User: How can a nanobody grip a patch where greasy side chains sit among charged ones, without burying polar groups that find no partner?

Advisor: That is the problem posed by this target, a response regulator receiver protein from Pseudomonadota. The site combines helices and loops. Every structure and binding effect here comes from a model's prediction, not from measurement.

User: These are the sequences, each numbered sequentially rather than by an antibody scheme.

Target: MGASTRTPLRVVLIEDSPILRDMLRELLGELDGVQVVADADDEAGALAELERHRADLAIVDLELRAGSGLGVLDRLHAEPARYGHPRAVVLSNYGHGTVRARCHACGVEHFFDKSFQMDELLDFVQAQAARH

Starting nanobody: QVQLVESGGGLVQAGGSLRLSCAASGYTDSILQMGWFRQAPGKEREGVAAMFIIIDIPLYADSVKGRFTISRDKGKNTVYLQMDSLKPEDTATYYCAALVRLSGGRLRLQWGQGTQVTVSS

Here is the predicted structure of the unmutated complex.
Amino acid sequence: MGASTRTPLRVVLIEDSPILRDMLRELLGELDGVQVVADADDEAGALAELERHRADLAIVDLELRAGSGLGVLDRLHAEPARYGHPRAVVLSNYGHGTVRARCHACGVEHFFDKSFQMDELLDFVQAQAARH
Amino acid sequence: QVQLVESGGGLVQAGGSLRLSCAASGYTDSILQMGWFRQAPGKEREGVAAMFIIIDIPLYADSVKGRFTISRDKGKNTVYLQMDSLKPEDTATYYCAALVRLSGGRLRLQWGQGTQVTVSS
Repeated sequence: MGASTRTPLRVVLIEDSPILRDMLRELLGELDGVQVVADADDEAGALAELERHRADLAIVDLELRAGSGLGVLDRLHAEPARYGHPRAVVLSNYGHGTVRARCHACGVEHFFDKSFQMDELLDFVQAQAARH
Repeated sequence: QVQLVESGGGLVQAGGSLRLSCAASGYTDSILQMGWFRQAPGKEREGVAAMFIIIDIPLYADSVKGRFTISRDKGKNTVYLQMDSLKPEDTATYYCAALVRLSGGRLRLQWGQGTQVTVSS
């Protein structure tokens, strides 16, 4: 039968709130085949961790302690090889059309609202891990 | 299991106020978020306000920011939606919702039965 040991989907979590960040690390860590390899709470730290870890997936909050998640997305779009070509998805507050359009221009296809779409985010991550 | 009971809807004139409440019971330790959605006839259900229960951080839709306030009683799983400066476009059925943690990193969205808010011009 199939092997049970596979390389996990490597995730960097970029989230300003320490408590929400801890909760998301725990939830993501319970998903089969998913590993949160780093987290960050600001733009500069996020870019450093993304370069260092070369993750498969970046979960990006647009509002950060310093800088912005849009700045992170712009950089990943401009220099994908530097960061290992991670896929980026957004987890943010009630996104409006202008913000979503900015994200789509950076190649982001998935936007999840912190208000009750965290289940959809976790389902997405689980599906990504299953394809990995 | 989690049960949600809403109250406080009604008819109010434009510019008026209403306060909705939602009490959660059952396995309430599994609740991560509580909050409110609304649905007007012919429209999709949309998020209005939410709160992460453990840290009391509120989130609001742009259309209600500055007019609506979500809050809760500390030590209880009851949330409130104070709705001020109401407009006819706020007319909708308002649903309490809870995001509930299941095993294995899974979450489930639990709904109340809804309460009608009608704002007359």

Each step swaps binder residues in the parent sequence, the best design so far. What happens with R101L, G104D and L107F in CDR3?

Advisor: R101 forms salt bridges with target E26 and E30, G104 grazes E30 and L31, and L107 rests against L27, M118, D119 and L122. The predicted effect is strongly negative, and no reliable pose emerges. Trading a positive charge for a negative one near the glutamates may hurt, but no swap is isolated.

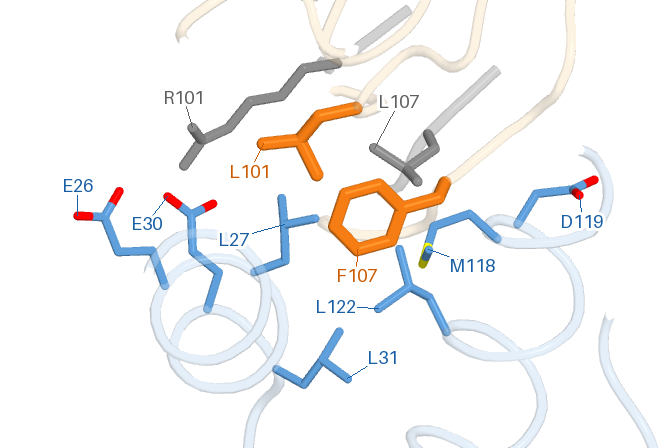
L107F and R101L near target E26, L27, E30 and L122, with old side chains gray, new ones orange and target residues blue. Only one of the repeated predictions is pictured each time, with dashes for its possible hydrogen bonds; the description keeps to bonds found in a majority of the models.

User: What about F52L, L99F and G104R?

Advisor: F52, in CDR2, contacts target L20, M23, K114 and M118; L99, in CDR3, meets F116 and D119; G104 skims E30 and L31. Together they have a large negative predicted effect. The model cannot place the binder confidently, leaving the cause open.

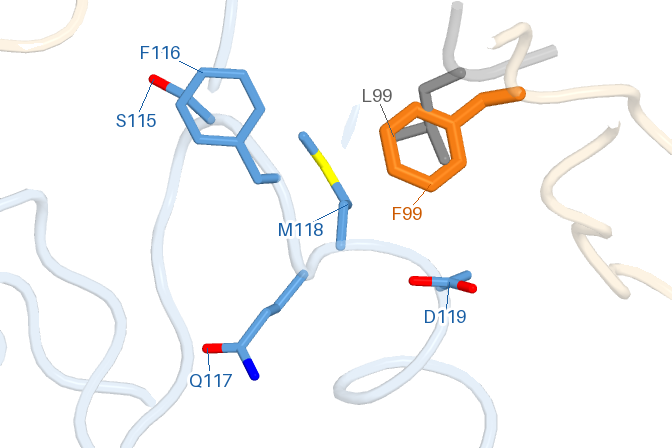
L99F beside target F116, M118 and D119.

User: And D29G, L99K and G104R?

Advisor: D29, in CDR1, has no lasting contact, while L99 still meets target F116 and D119, and G104 borders E30. The predicted effect is again sharply negative, with no dependable pose. Lysine may suit the aromatic neighbour poorly, though all three steps also remove a flexible glycine at 104.

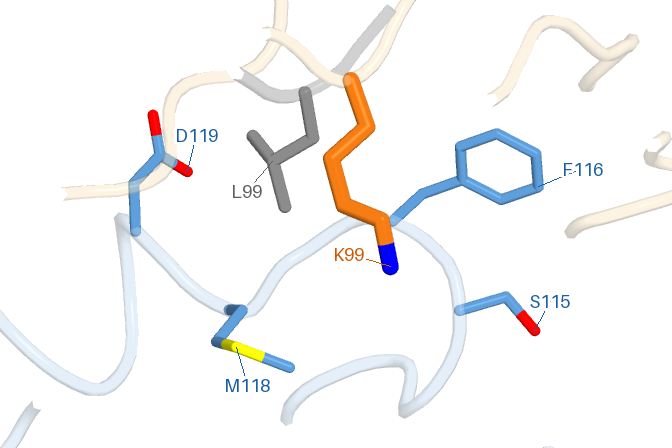
L99K beside target F116 and D119.

User: What does L109Y do alone?

Advisor: This CDR3 leucine touches target F116. The predicted effect is positive, so L109Y enters the parent sequence. Tyrosine hydrogen-bonds to the F116 backbone and lies against D119, plausibly because it offers both a broad ring and a polar tip. Binder Q33 shifts its hydrogen bonding from the target's K114 and F116 backbone to that of S115, and binder R108 pairs with target D123.

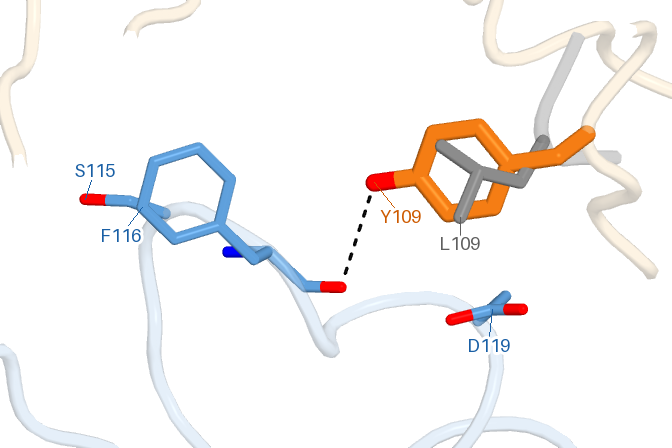
L109Y with target S115, F116 and D119.

User: How about I57L?

Advisor: I57, in CDR2, has no consistent partner. The predicted effect is neutral, and the parent sequence stays. Leucine only brushes target L20, probably too peripheral to matter. The R108 salt bridge disappears without evident cost.

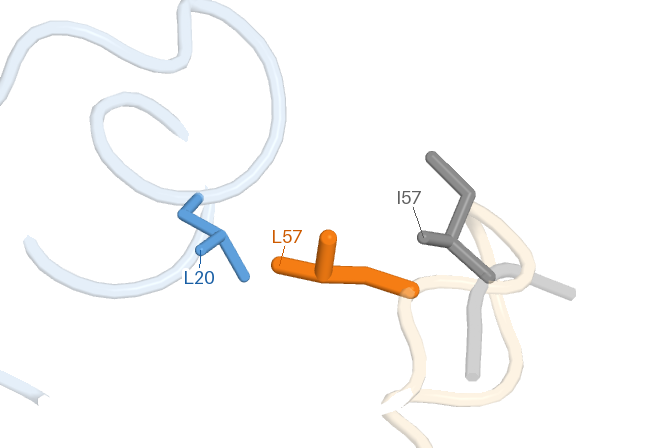
I57L near target L20.

User: What about F52Y, L59N and V100P?

Advisor: F52 now touches target M23 and M118, L59 in CDR2 touches S115, and V100 in CDR3 has no regular contact. Here the predicted effect is positive, and all three join the parent sequence.

Y52 lies against target L20 and M23 and hydrogen-bonds to the K114 backbone. N59 stays against S115 and hydrogen-bonds to N93. P100 makes no steady contact but might stiffen the loop. Matching polar groups to the target's loops could explain the gain, though the credit cannot be divided. Binder Y109 loses its hydrogen bond, and R108 its salt bridge.

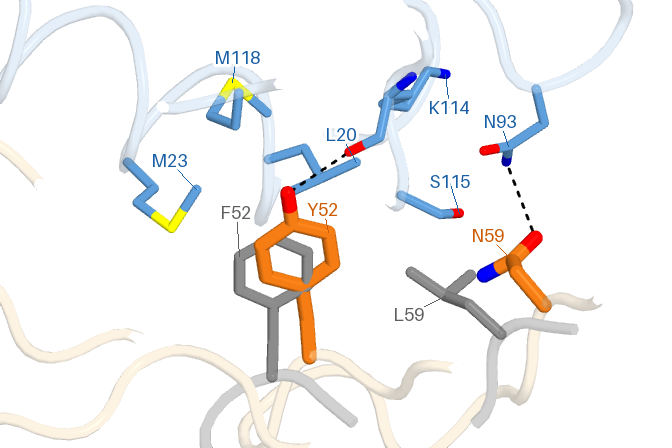
F52Y and L59N with target L20, M23, N93, K114 and S115.

User: And L32N, Y52M and L107Y?

Advisor: L32, in CDR1, touches target M23 and L27; Y52 bonds to K114; L107 spans L27, M118, D119 and L122. The combination's predicted effect is heavily negative. N32 keeps only M23, Y107 keeps only L122, and M52 has no hydroxyl for the backbone bond. Binder R101 also loses target L27 and E30, suggesting a looser hold on the helices.

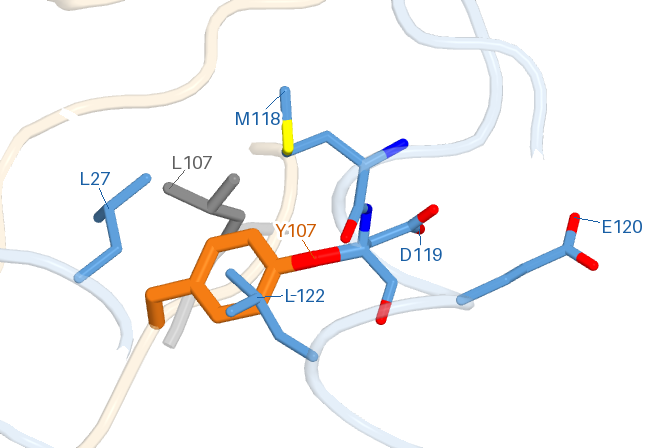
L107Y near target L27, M118, D119 and L122.

User: What if the swaps are L32F, G104Y and L107G?

Advisor: L32 meets target M23 and L27, G104 skirts E30 and L31, and L107 sits between L27 and L122. A large negative effect is predicted. F32 additionally reaches E26, Y104 finds no stable partner, and G107 hardly contacts the target. Binder N59 loses its bond to target N93. Redistributing bulk may unseat the binder.

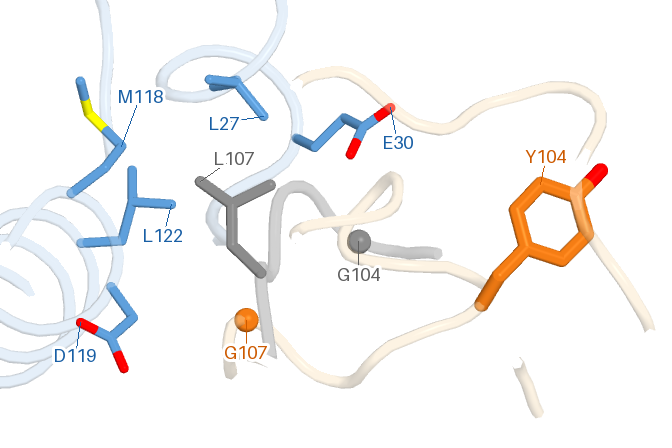
L107G and G104Y near target L27, E30 and L122.

User: What does L107Q do by itself?

Advisor: It replaces the leucine against target L27, M118, D119 and L122. The predicted effect is strongly negative. Glutamine still reaches L27 and L122, but binder G105 loses its backbone hydrogen bond to target E30. Probably the amide gives up water to sit among leucines that cannot hydrogen-bond with it.

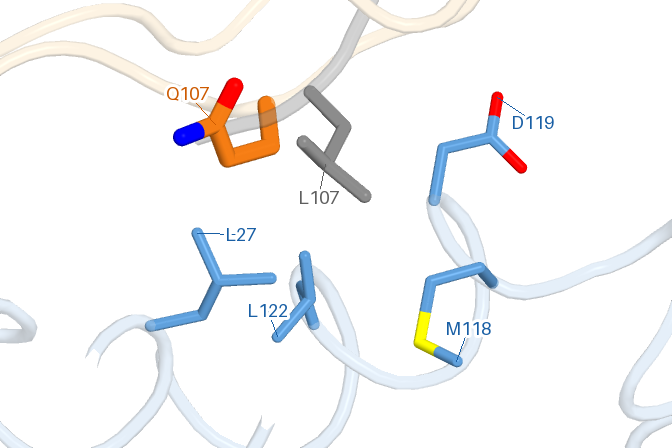
L107Q with target L27, M118, D119 and L122.

User: And L107A?

Advisor: The same leucine goes, from the same pocket. This time the predicted effect is neutral, so the parent sequence keeps L107. Alanine only grazes target D119 and L122, while binder Y52 and L99 pick up M118, and Y109 picks up F116, perhaps compensating. Underfilling this spot seems cheaper than putting an amide in it.

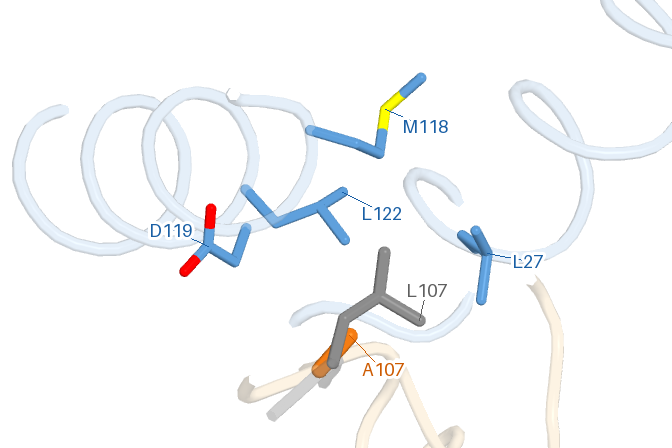
L107A with target L27, M118, D119 and L122.

User: How do N59L, R101P and Y109R fare?

Advisor: N59 bonds to target N93, R101 pairs with E26 and E30, and Y109 leans on D119. Their predicted effect is negative. R109 gains a salt bridge to D119 and a bond to the F116 backbone, but L59 keeps only S115, P101 disengages, and binder G105 releases target E30. Those losses plausibly outweigh the gains.

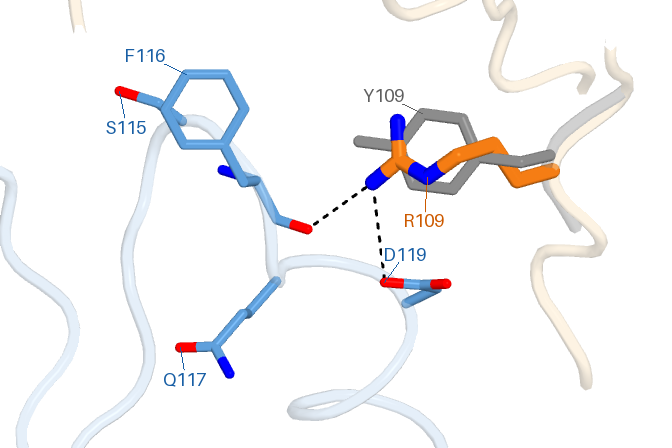
Y109R with target F116 and D119.

User: What about R101N, G105R and L107V?

Advisor: R101 pairs with the target glutamates, G105 bonds to E30 through its backbone, and L107 occupies the pocket by L27 and L122. The effect is predicted to be negative. N101 just skims L27 and E30, R105 has no steady partner, and V107 retains only L122. Moving the positive charge along the loop apparently fails to replace its original pairing.

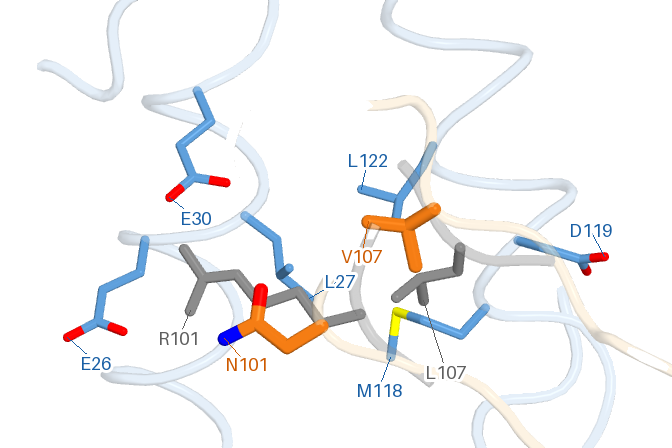
L107V and R101N near target E26, L27, E30 and L122.

User: And L32T, R101L and L107Y?

Advisor: All three old residues touch target L27, with L32 also on M23, R101 on the glutamates and L107 on L122. The predicted effect is negative by a wide margin. T32 and Y107 lose steady contact, L101 merely brushes E30, and binder G105 loses its bond. The grip on that helix seems largely undone.

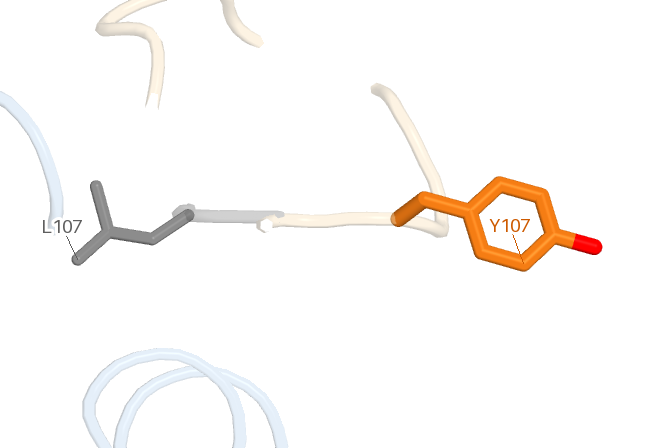
L107Y, with the old binder laid onto the new pose and no target residue close enough to draw.

User: What about L32F alone?

Advisor: L32 rests on target M23 and L27. Its swap has a large negative predicted effect. Phenylalanine touches the same residues, so the contacts explain little. The rigid ring may shift the fit, since binder I54 loses target I19.

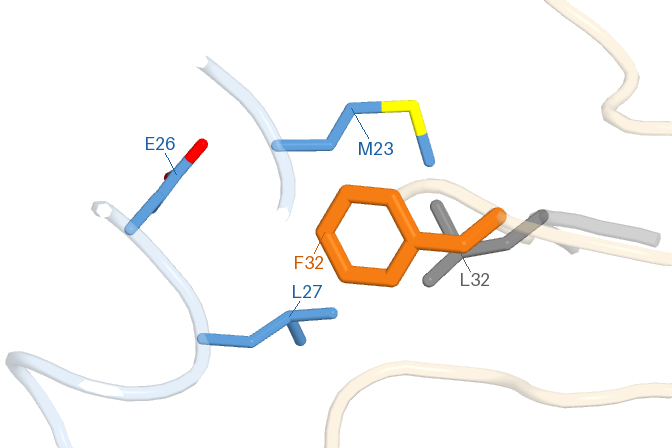
L32F with target M23, E26 and L27.

User: And I54D?

Advisor: I54, in CDR2, lies against target I19. The predicted effect is essentially nil, and the swap is not kept. Aspartate makes only glancing contact with I19, perhaps at an edge where its charge stays hydrated.

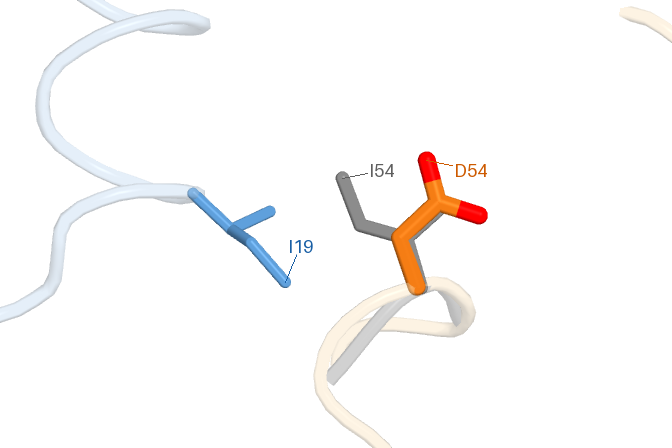
I54D beside target I19.

User: What do L32A, A50S and Y109R do?

Advisor: L32 touches target M23 and L27, A50 in CDR2 touches F116, and Y109 touches D119. The prediction is a negative effect. S50 adds a hydrogen bond to the S115 backbone, and R109 again bonds to F116 and pairs with D119, but A32 loses its partners. The new polar contacts may not repay the lost hydrophobic fit.

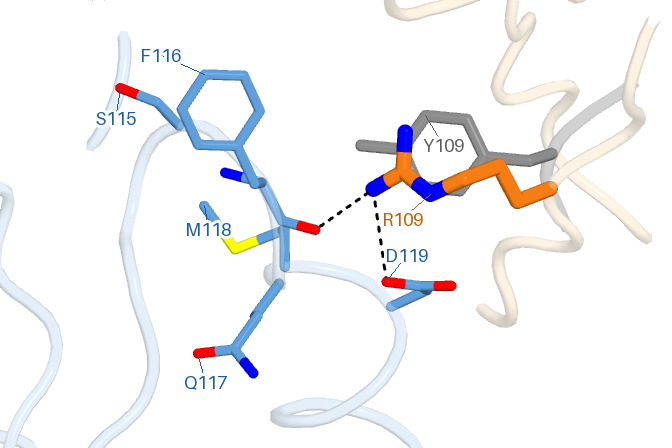
Y109R with target S115, F116 and D119.

User: Which design comes out best overall?

Advisor: The one carrying F52Y, L59N, V100P and L109Y. Its predicted binding is far better than the start's, with a confidently modelled interface.

Final nanobody: QVQLVESGGGLVQAGGSLRLSCAASGYTDSILQMGWFRQAPGKEREGVAAMYIIIDIPNYADSVKGRFTISRDKGKNTVYLQMDSLKPEDTATYYCAALPRLSGGRLRYQWGQGTQVTVSS

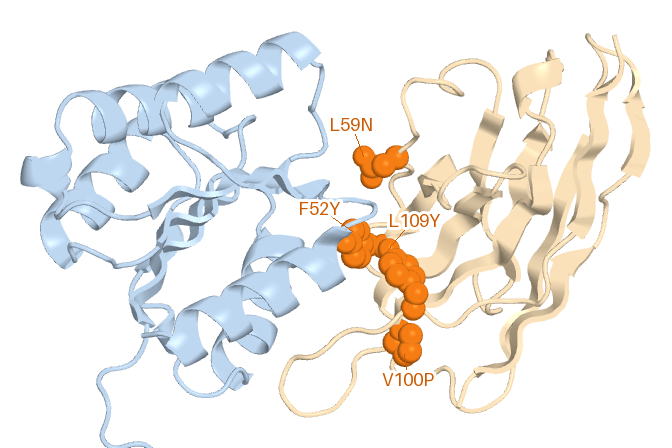
The final complex, target pale blue and binder pale orange, with side chains that differ from the start as orange spheres.

User: So what does this target want from a binder?

Advisor: The predictions favor aliphatic side chains against its hydrophobic helix surface: leucine at binder 32 on target M23 and L27, and leucine at binder 107 by L27, M118 and L122, where alanine is tolerated. They favor keeping binder R101 and G105 at the target glutamates, though neither is tested alone.

By the target loops, they favor side chains that combine contact surface with polarity: tyrosine at binder 109 near D119 and, as part of a set with P100, binder Y52 and N59 bonding to target K114 and N93. Binder F37 and A50 cover target F116, while binder 54 and 57 tolerate the swaps tried.

The clearest things to avoid are phenylalanine at binder 32, glutamine at binder 107, and giving up established contacts to gain a salt bridge elsewhere.